User: The target is FAD assembly factor SdhE from Alphaproteobacteria.

Target sequence: MAEAETGLDARRKRLIFRAWHRGTRETDLILGRFADAHVAEFSDADMADFERLLDVPDPDIFVWVTGAGPVPKEDVSPVVERLIAFHHQVR

Starting nanobody, numbered sequentially: QWQLVESGGGLVQAGGSLRLSCTASGFTFDSYVNGWYRQTAGNEREWVAFIFDGGKTNYADSVKGRFTISRDNAKNTVYLQMNSLKPEDTAVYYCATIDFRYGISYSWGQGTPVTVSS

Structure prediction before any mutation:
Amino acid sequence: MAEAETGLDARRKRLIFRAWHRGTRETDLILGRFADAHVAEFSDADMADFERLLDVPDPDIFVWVTGAGPVPKEDVSPVVERLIAFHHQVR
Amino acid sequence: QWQLVESGGGLVQAGGSLRLSCTASGFTFDSYVNGWYRQTAGNEREWVAFIFDGGKTNYADSVKGRFTISRDNAKNTVYLQMNSLKPEDTAVYYCATIDFRYGISYSWGQGTPVTVSS
Repeated sequence: MAEAETGLDARRKRLIFRAWHRGTRETDLILGRFADAHVAEFSDADMADFERLLDVPDPDIFVWVTGAGPVPKEDVSPVVERLIAFHHQVR
Repeated sequence: QWQLVESGGGLVQAGGSLRLSCTASGFTFDSYVNGWYRQTAGNEREWVAFIFDGGKTNYADSVKGRFTISRDNAKNTVYLQMNSLKPEDTAVYYCATIDFRYGISYSWGQGTPVTVSS
């Protein structure tokens, strides 16, 4: 029913669910809002990159999104760059 | 009206320790990420440490192993314990609260100066 209503497959729905259920308000908003906006249009490569991002500890994600420190080379991906850009738009 | 007030700065010799405090009034910390930043004249503020709602922490590489951030929610206070201080730690230290609910929004204290002499 949810898949038919949204047009999203199970993998994309699971990614959105994981993004919203990090366990803290701040991380839920950071990842969840981004997932709501973009997961529907992810390529298979983007989905794999996002799955890896969802395994990163929340404190590291906060450092990257706030610009407090650089993304380590092994964690750089187009999805991470889009996440950072998503949160730096002025309201 | 809410505000953040830092204290505990001062002059200390290299190798020494200081403990900075940041107290919030008018609201509680438990809904926000808290952090410490520092700034030298003519430079942008440099991140030092974060503490998150669940108690997890993260530190800039330059302070790892020497600085510890902690929070006492009952006192509405965030601390920065600074050990093994070096002259390059000399800066004005700012407490920050970071809100992600509607984009990234910072609230800053007025700063507390720390001078580390050799």

Every structure and binding effect discussed here is computed, not measured.

In the first round, what does D30M+F52T do to the nanobody?

Expert: Predicted binding is far weaker. D30 in CDR1 has no steady contact to lose, but F52 in CDR2 rests against target P59 and F62. The variant cannot be placed reliably, perhaps because threonine is too small to cover that nonpolar patch, though neither swap is tested alone. The starting design remains the parent sequence.

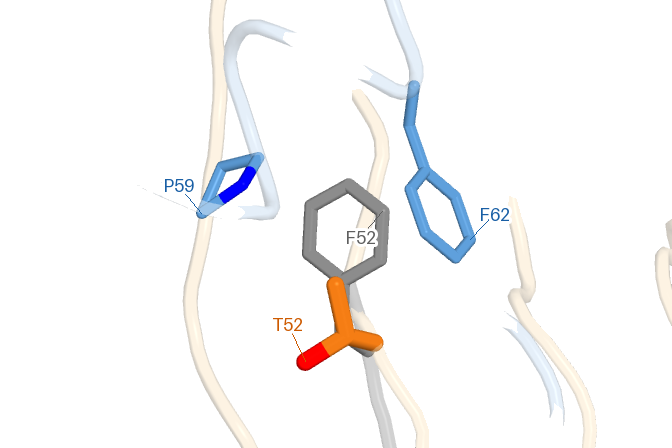
F52T overlaid on the earlier pose beside target P59 and F62, with the old side chain gray, the new one orange and target residues blue. These views use one predicted model apiece and draw its polar contacts as dashes; the text goes by what most predictions agree on, which may be fewer bonds.

User: What about F52Y+Y106F?

Expert: The pair is predicted to be neutral. Y52 keeps the contacts with target P59 and F62, reaches E26 and hydrogen-bonds to the P59 backbone. Binder F106 sits against target T66, which Y106 only grazes. These additions bring no clear gain, so the parent sequence stays.

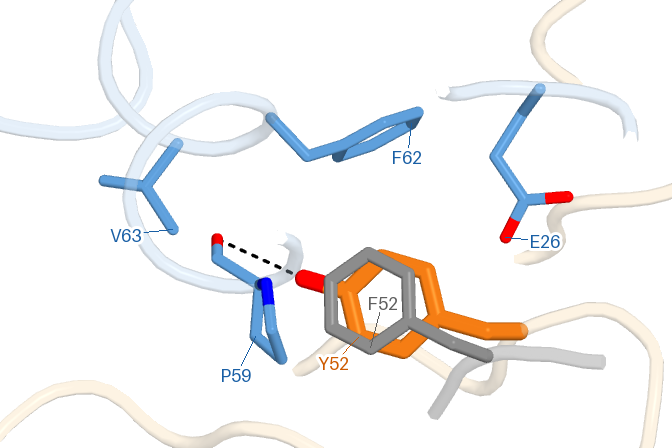
F52Y with target E26, P59, F62 and V63.

User: And F100L, in CDR3?

Expert: This variant is predicted to bind more tightly and becomes the parent sequence. Leucine keeps the phenylalanine's contacts with target E26, I30 and F62, gives up T66, and gains a backbone hydrogen bond to R33. A smaller hydrophobic side chain may let the loop settle better.

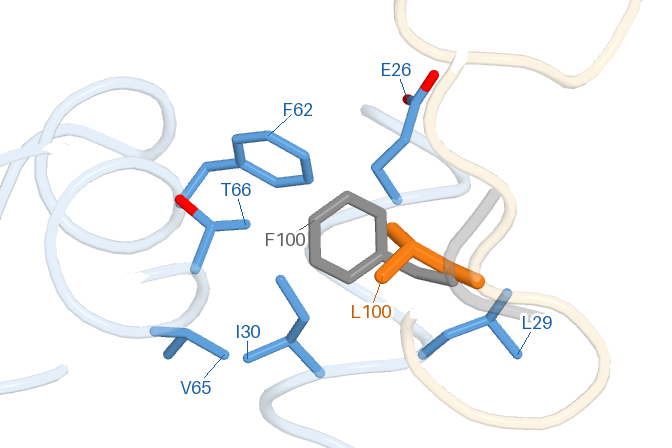
F100L among target E26, I30, F62 and T66.

User: How does F50L+F52Y+K56S fare?

Expert: The predicted effect is strongly negative, and the swaps are dropped. In the parent's CDR2, F50 touches target F62, V63 and A68, F52 meets target E26, P59 and F62, and K56 lies against target P59. No dependable pose emerges afterward. Since F52Y is tolerated in round two, suspicion falls on F50L or K56S.

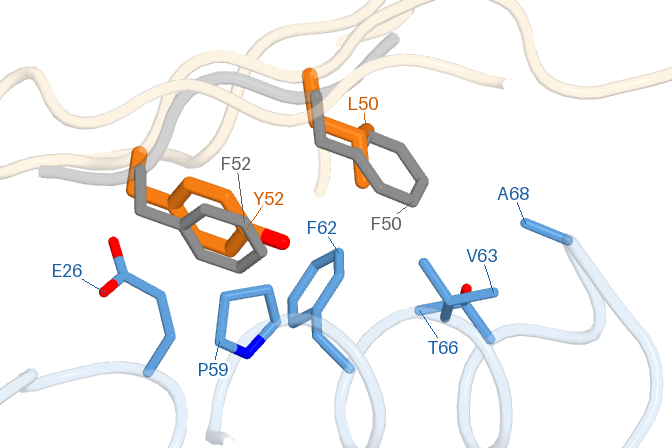
F52Y and F50L with target P59, F62, V63 and A68.

User: What happens with D30S+N58T?

Expert: Predicted binding is stronger, and both swaps carry forward. Binder position 30 has no steady contact either way. In CDR2, T58 still touches target P59 but lacks the asparagine's hydrogen bonds to the P59 backbone and D60. Elsewhere, binder S31 gains a backbone hydrogen bond to target R25, while binder I104 leaves target T66. These contacts don't clearly explain the gain.

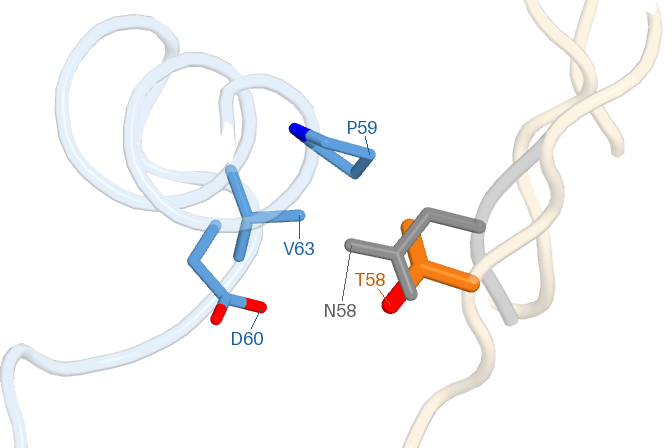
N58T beside target P59, D60 and V63.

User: Does S31Q change anything?

Expert: Predicted binding is about the same, so the parent sequence keeps S31. Its backbone hydrogen bond to target R25 gives way to glancing contact with R25 and E26, suggesting that this CDR1 bond contributes little.

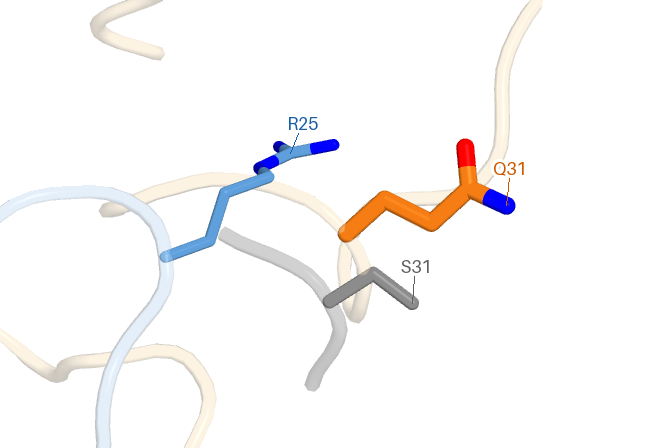
S31Q next to target R25.

User: And S31Y?

Expert: It too is predicted to be neutral and is not kept. The bond to target R25 survives, plausibly because it uses the binder's backbone, and the ring adds no contact.

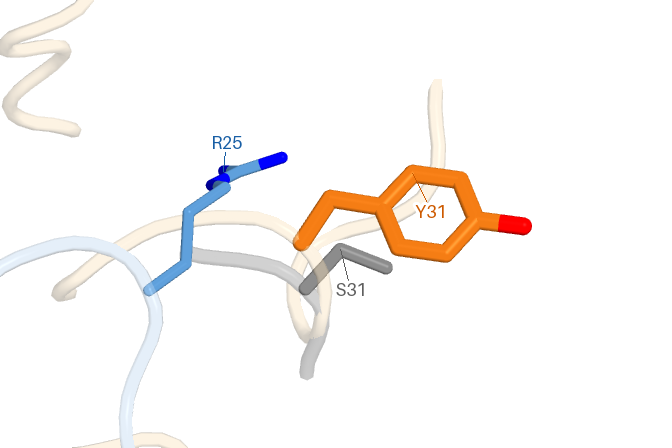
S31Y next to target R25.

User: What does V33I+F50M do?

Expert: This variant is predicted to bind much more weakly and is set aside. V33 in CDR1 sits against target E26 and F62, while binder F50 covers target F62, V63 and A68. With the swaps, the binder's placement is uncertain. Extra bulk at 33 or the missing ring at 50 could each spoil the fit.

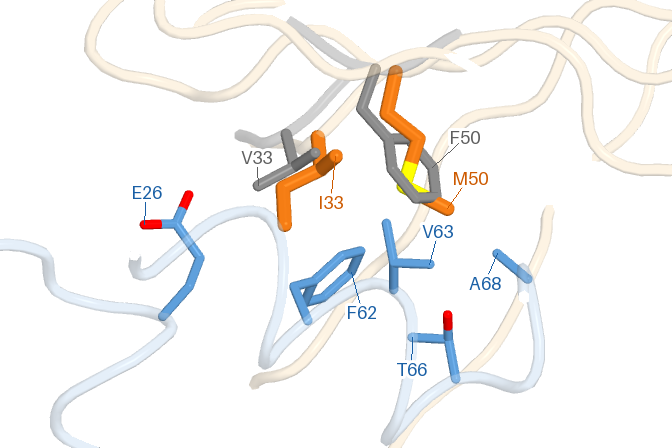
F50M and V33I with target E26, F62, V63 and A68.

User: How about Y32E+V33G+K56Y?

Expert: The combination is predicted to be highly deleterious, so the parent sequence stands. Beforehand, binder Y32 brushes target R25 and E26, binder V33 meets target E26 and F62, and binder K56 touches target P59. No trustworthy pose follows. Glycine removes packing and glutamate might repel target E26, but the causes can't be separated.

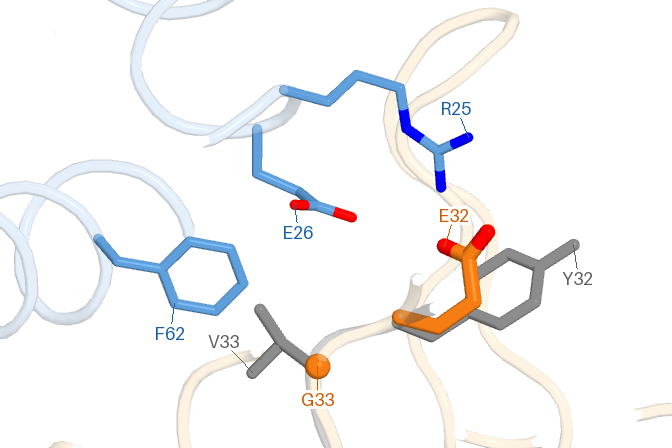
Y32E and V33G overlaid on the earlier pose near target R25, E26 and F62.

User: What about V33F alone?

Expert: Predicted binding is far weaker, and valine stays. The variant has no reliable placement, which suggests that the space valine fills against target E26 and F62 is too tight for an aromatic ring.

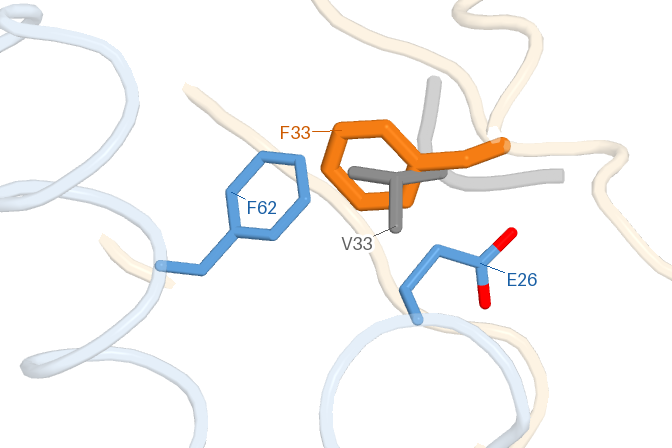
V33F overlaid on the earlier pose beside target E26 and F62.

User: And V33G+I98F+G103L?

Expert: The predicted effect is neutral, although the pose changes. G33 loses valine's contacts with target E26 and F62. In CDR3, F98 extends from target F62 to V63 and T66. Binder G103 only skims target V90, whereas leucine there meets target I30, T66, H87 and R91, with a backbone hydrogen bond to R91. This new packing may offset the lost valine. The parent sequence is unchanged.

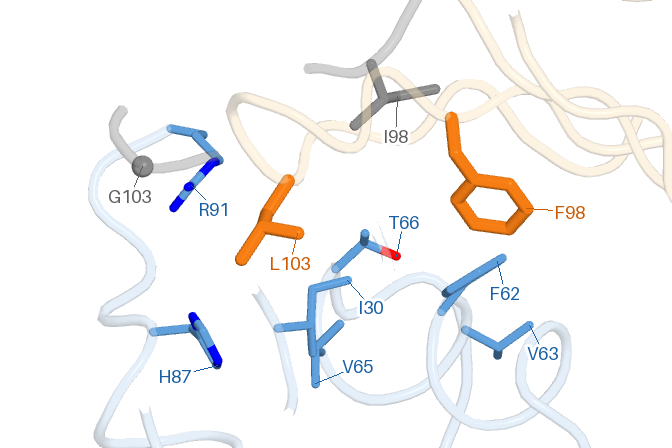
I98F and G103L with target I30, F62, V63, T66, H87 and R91.

User: What comes of F50M+F52L+L100I?

Expert: It is predicted to bind more weakly and is not adopted. M50 holds target F62 but loses V63 and A68, L52 holds target P59 but loses F62, and I100 trades target I30 for L29. Binder D53 and I104 pick up target E26 and T66, respectively. The loss may reflect thinner coverage without the CDR2 rings.

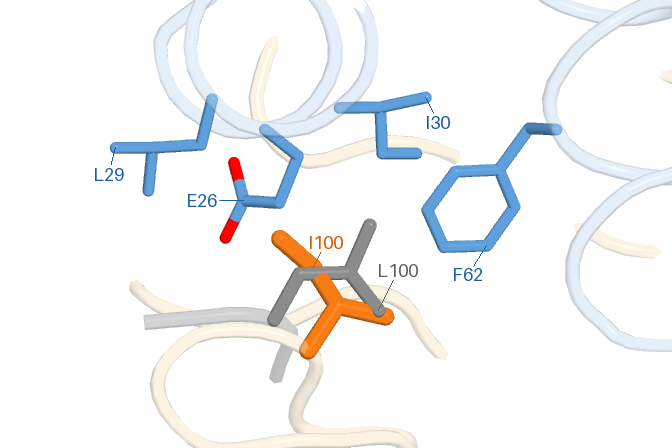
L100I among target E26, L29, I30 and F62.

User: How does F52L+K56V+T58N compare with the parent sequence?

Expert: The predicted effect is negative, so none is kept. L52 retains target F62 but exchanges P59 for E26, while V56, like lysine, touches target P59. The restored N58 adds target V63 and a hydrogen bond to the P59 backbone. Binder D53 also gains target R25 and E26, and binder I104 regains target T66. These additions apparently fail to make up for what is swapped out.

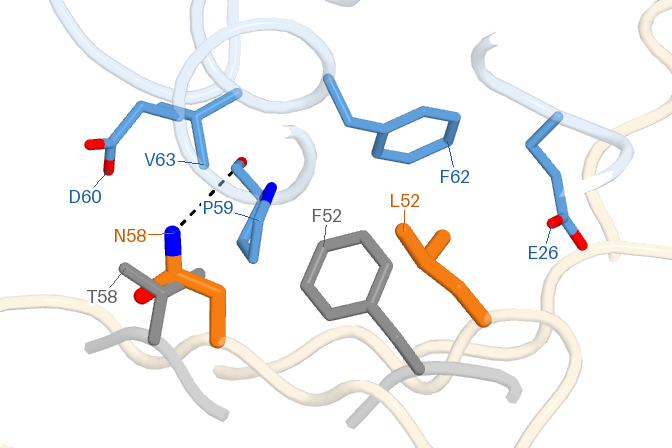
T58N and F52L with target E26, P59, D60, F62 and V63.

User: What about F52M+T58E?

Expert: Predicted binding is much weaker, and the pair is discarded. In the parent sequence both positions touch target P59, and F52 also meets target F62. The variant yields no credible pose. Losing the ring may matter, as may placing a negative charge near the target's D58 and D60.

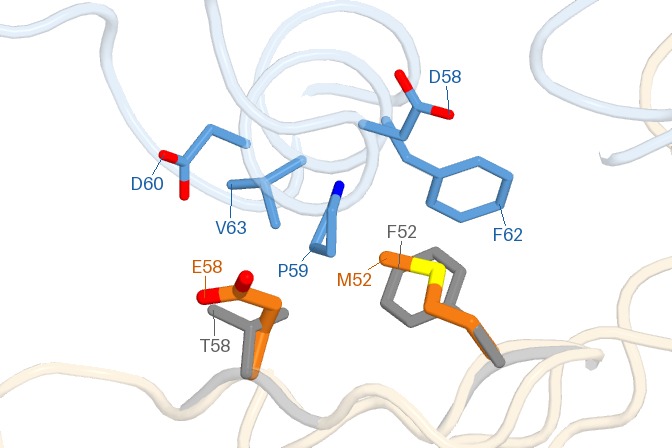
F52M and T58E overlaid on the earlier pose near target D58, P59, D60 and F62.

User: And S31N+F50K+L100W?

Expert: These swaps are predicted to be strongly deleterious and are left behind. Their contacts can't be modelled with confidence. Binder position 31, bonded to target R25, tolerates other swaps, so the likelier problems are a charged lysine facing target F62, V63 and A68, or a bulky tryptophan where leucine fits against target E26, I30 and F62.

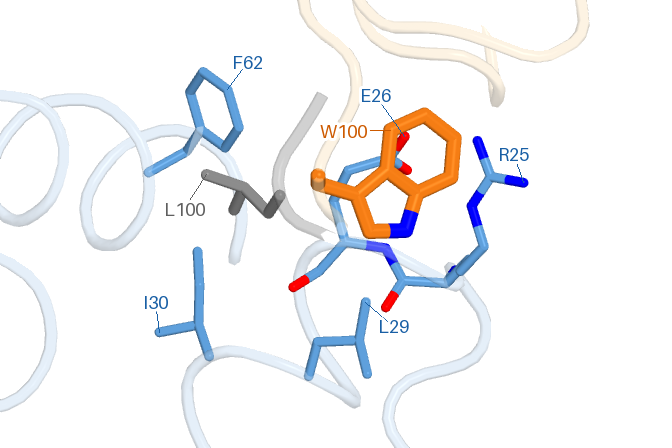
L100W overlaid on the earlier pose among target E26, L29, I30 and F62.

User: What does T58M+I104M do?

Expert: It is predicted to bind far more weakly, so the parent sequence holds. Both methionines reach further: M58 adds target V63 to P59, and M104 in CDR3 adds target I30 and H87 to V65. Binder F50 gains target T66, and binder G103 forms a backbone hydrogen bond to target R33. However, binder F52 loses target P59, and binder L100 loses target I30 and F62. The longer side chains may displace more valuable packing.

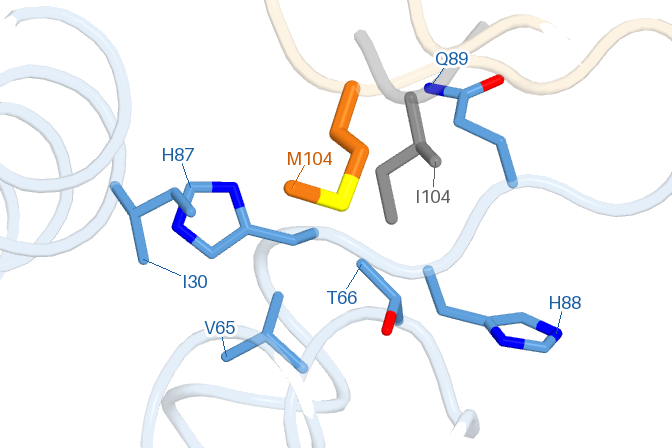
I104M with target I30, V65, T66 and H87.

User: How about D99Y+L100V+R101L?

Expert: This CDR3 set is predicted to be beneficial and joins the parent sequence. Y99 lightly touches target R25 and E26, where aspartate has no steady contact. V100 keeps target E26 and I30, trades F62 for L29, and makes a backbone hydrogen bond to R25 as binder S31 loses its own. L101 gives up target L29 but keeps the backbone bond to R33. Binder D53 and I104 gain target T24 and I30, respectively. The less charged loop may suit this helix better, but no single swap can be credited.

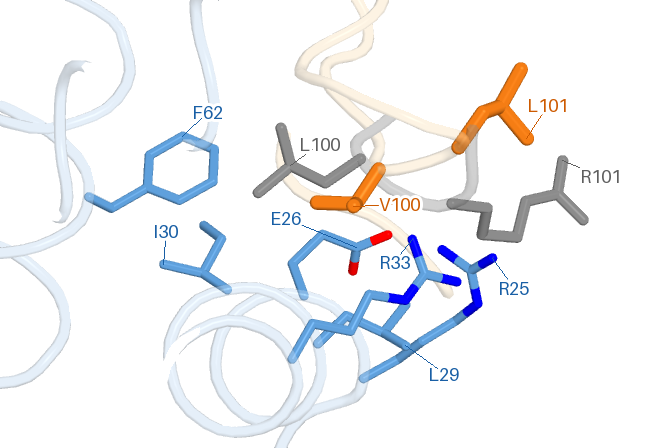
L100V and R101L with target R25, E26, L29, I30 and R33.

User: Which design is best overall, and what does this target want?

Expert: The best carries D30S+N58T+D99Y+F100V+R101L. It is predicted to bind far more tightly than the start, with a confidently modelled interface.

Its sequence is: QWQLVESGGGLVQAGGSLRLSCTASGFTFSSYVNGWYRQTAGNEREWVAFIFDGGKTTYADSVKGRFTISRDNAKNTVYLQMNSLKPEDTAVYYCATIYVLYGISYSWGQGTPVTVSS

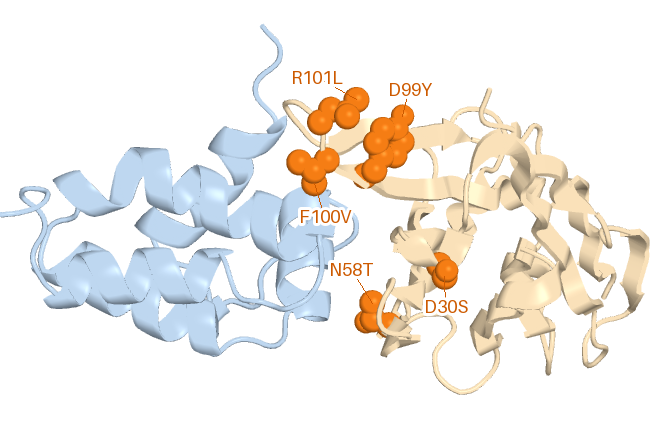
The whole final complex, with the target pale blue, the binder pale orange and side chains that differ from the start as orange spheres.

The predictions favor a largely hydrophobic cover over target P59, F62, V63 and A68, supplied by binder V33, W47, F50, F52 and I98. In this pose they favor compact valine at 33, phenylalanine at 50, and phenylalanine or tyrosine at 52, though the evidence for the rings comes from combined swaps. Binder K56 and T58 flank target P59.

Along the target helix bearing R25, E26, L29, I30 and R33, they favor a modest aliphatic residue at binder position 100, either leucine or, alongside Y99 and L101, valine. Backbone hydrogen bonds tie this loop to target R25 and R33, while binder I104 covers target I30, V65 and H87.

They disfavor a ring at binder position 33, and combinations that strip the CDR2 rings, put charge at 50 or 58, place tryptophan at 100, or lengthen both 58 and 104. Extra contacts alone do not ensure stronger predicted binding, especially when packing around target P59 and F62 is lost.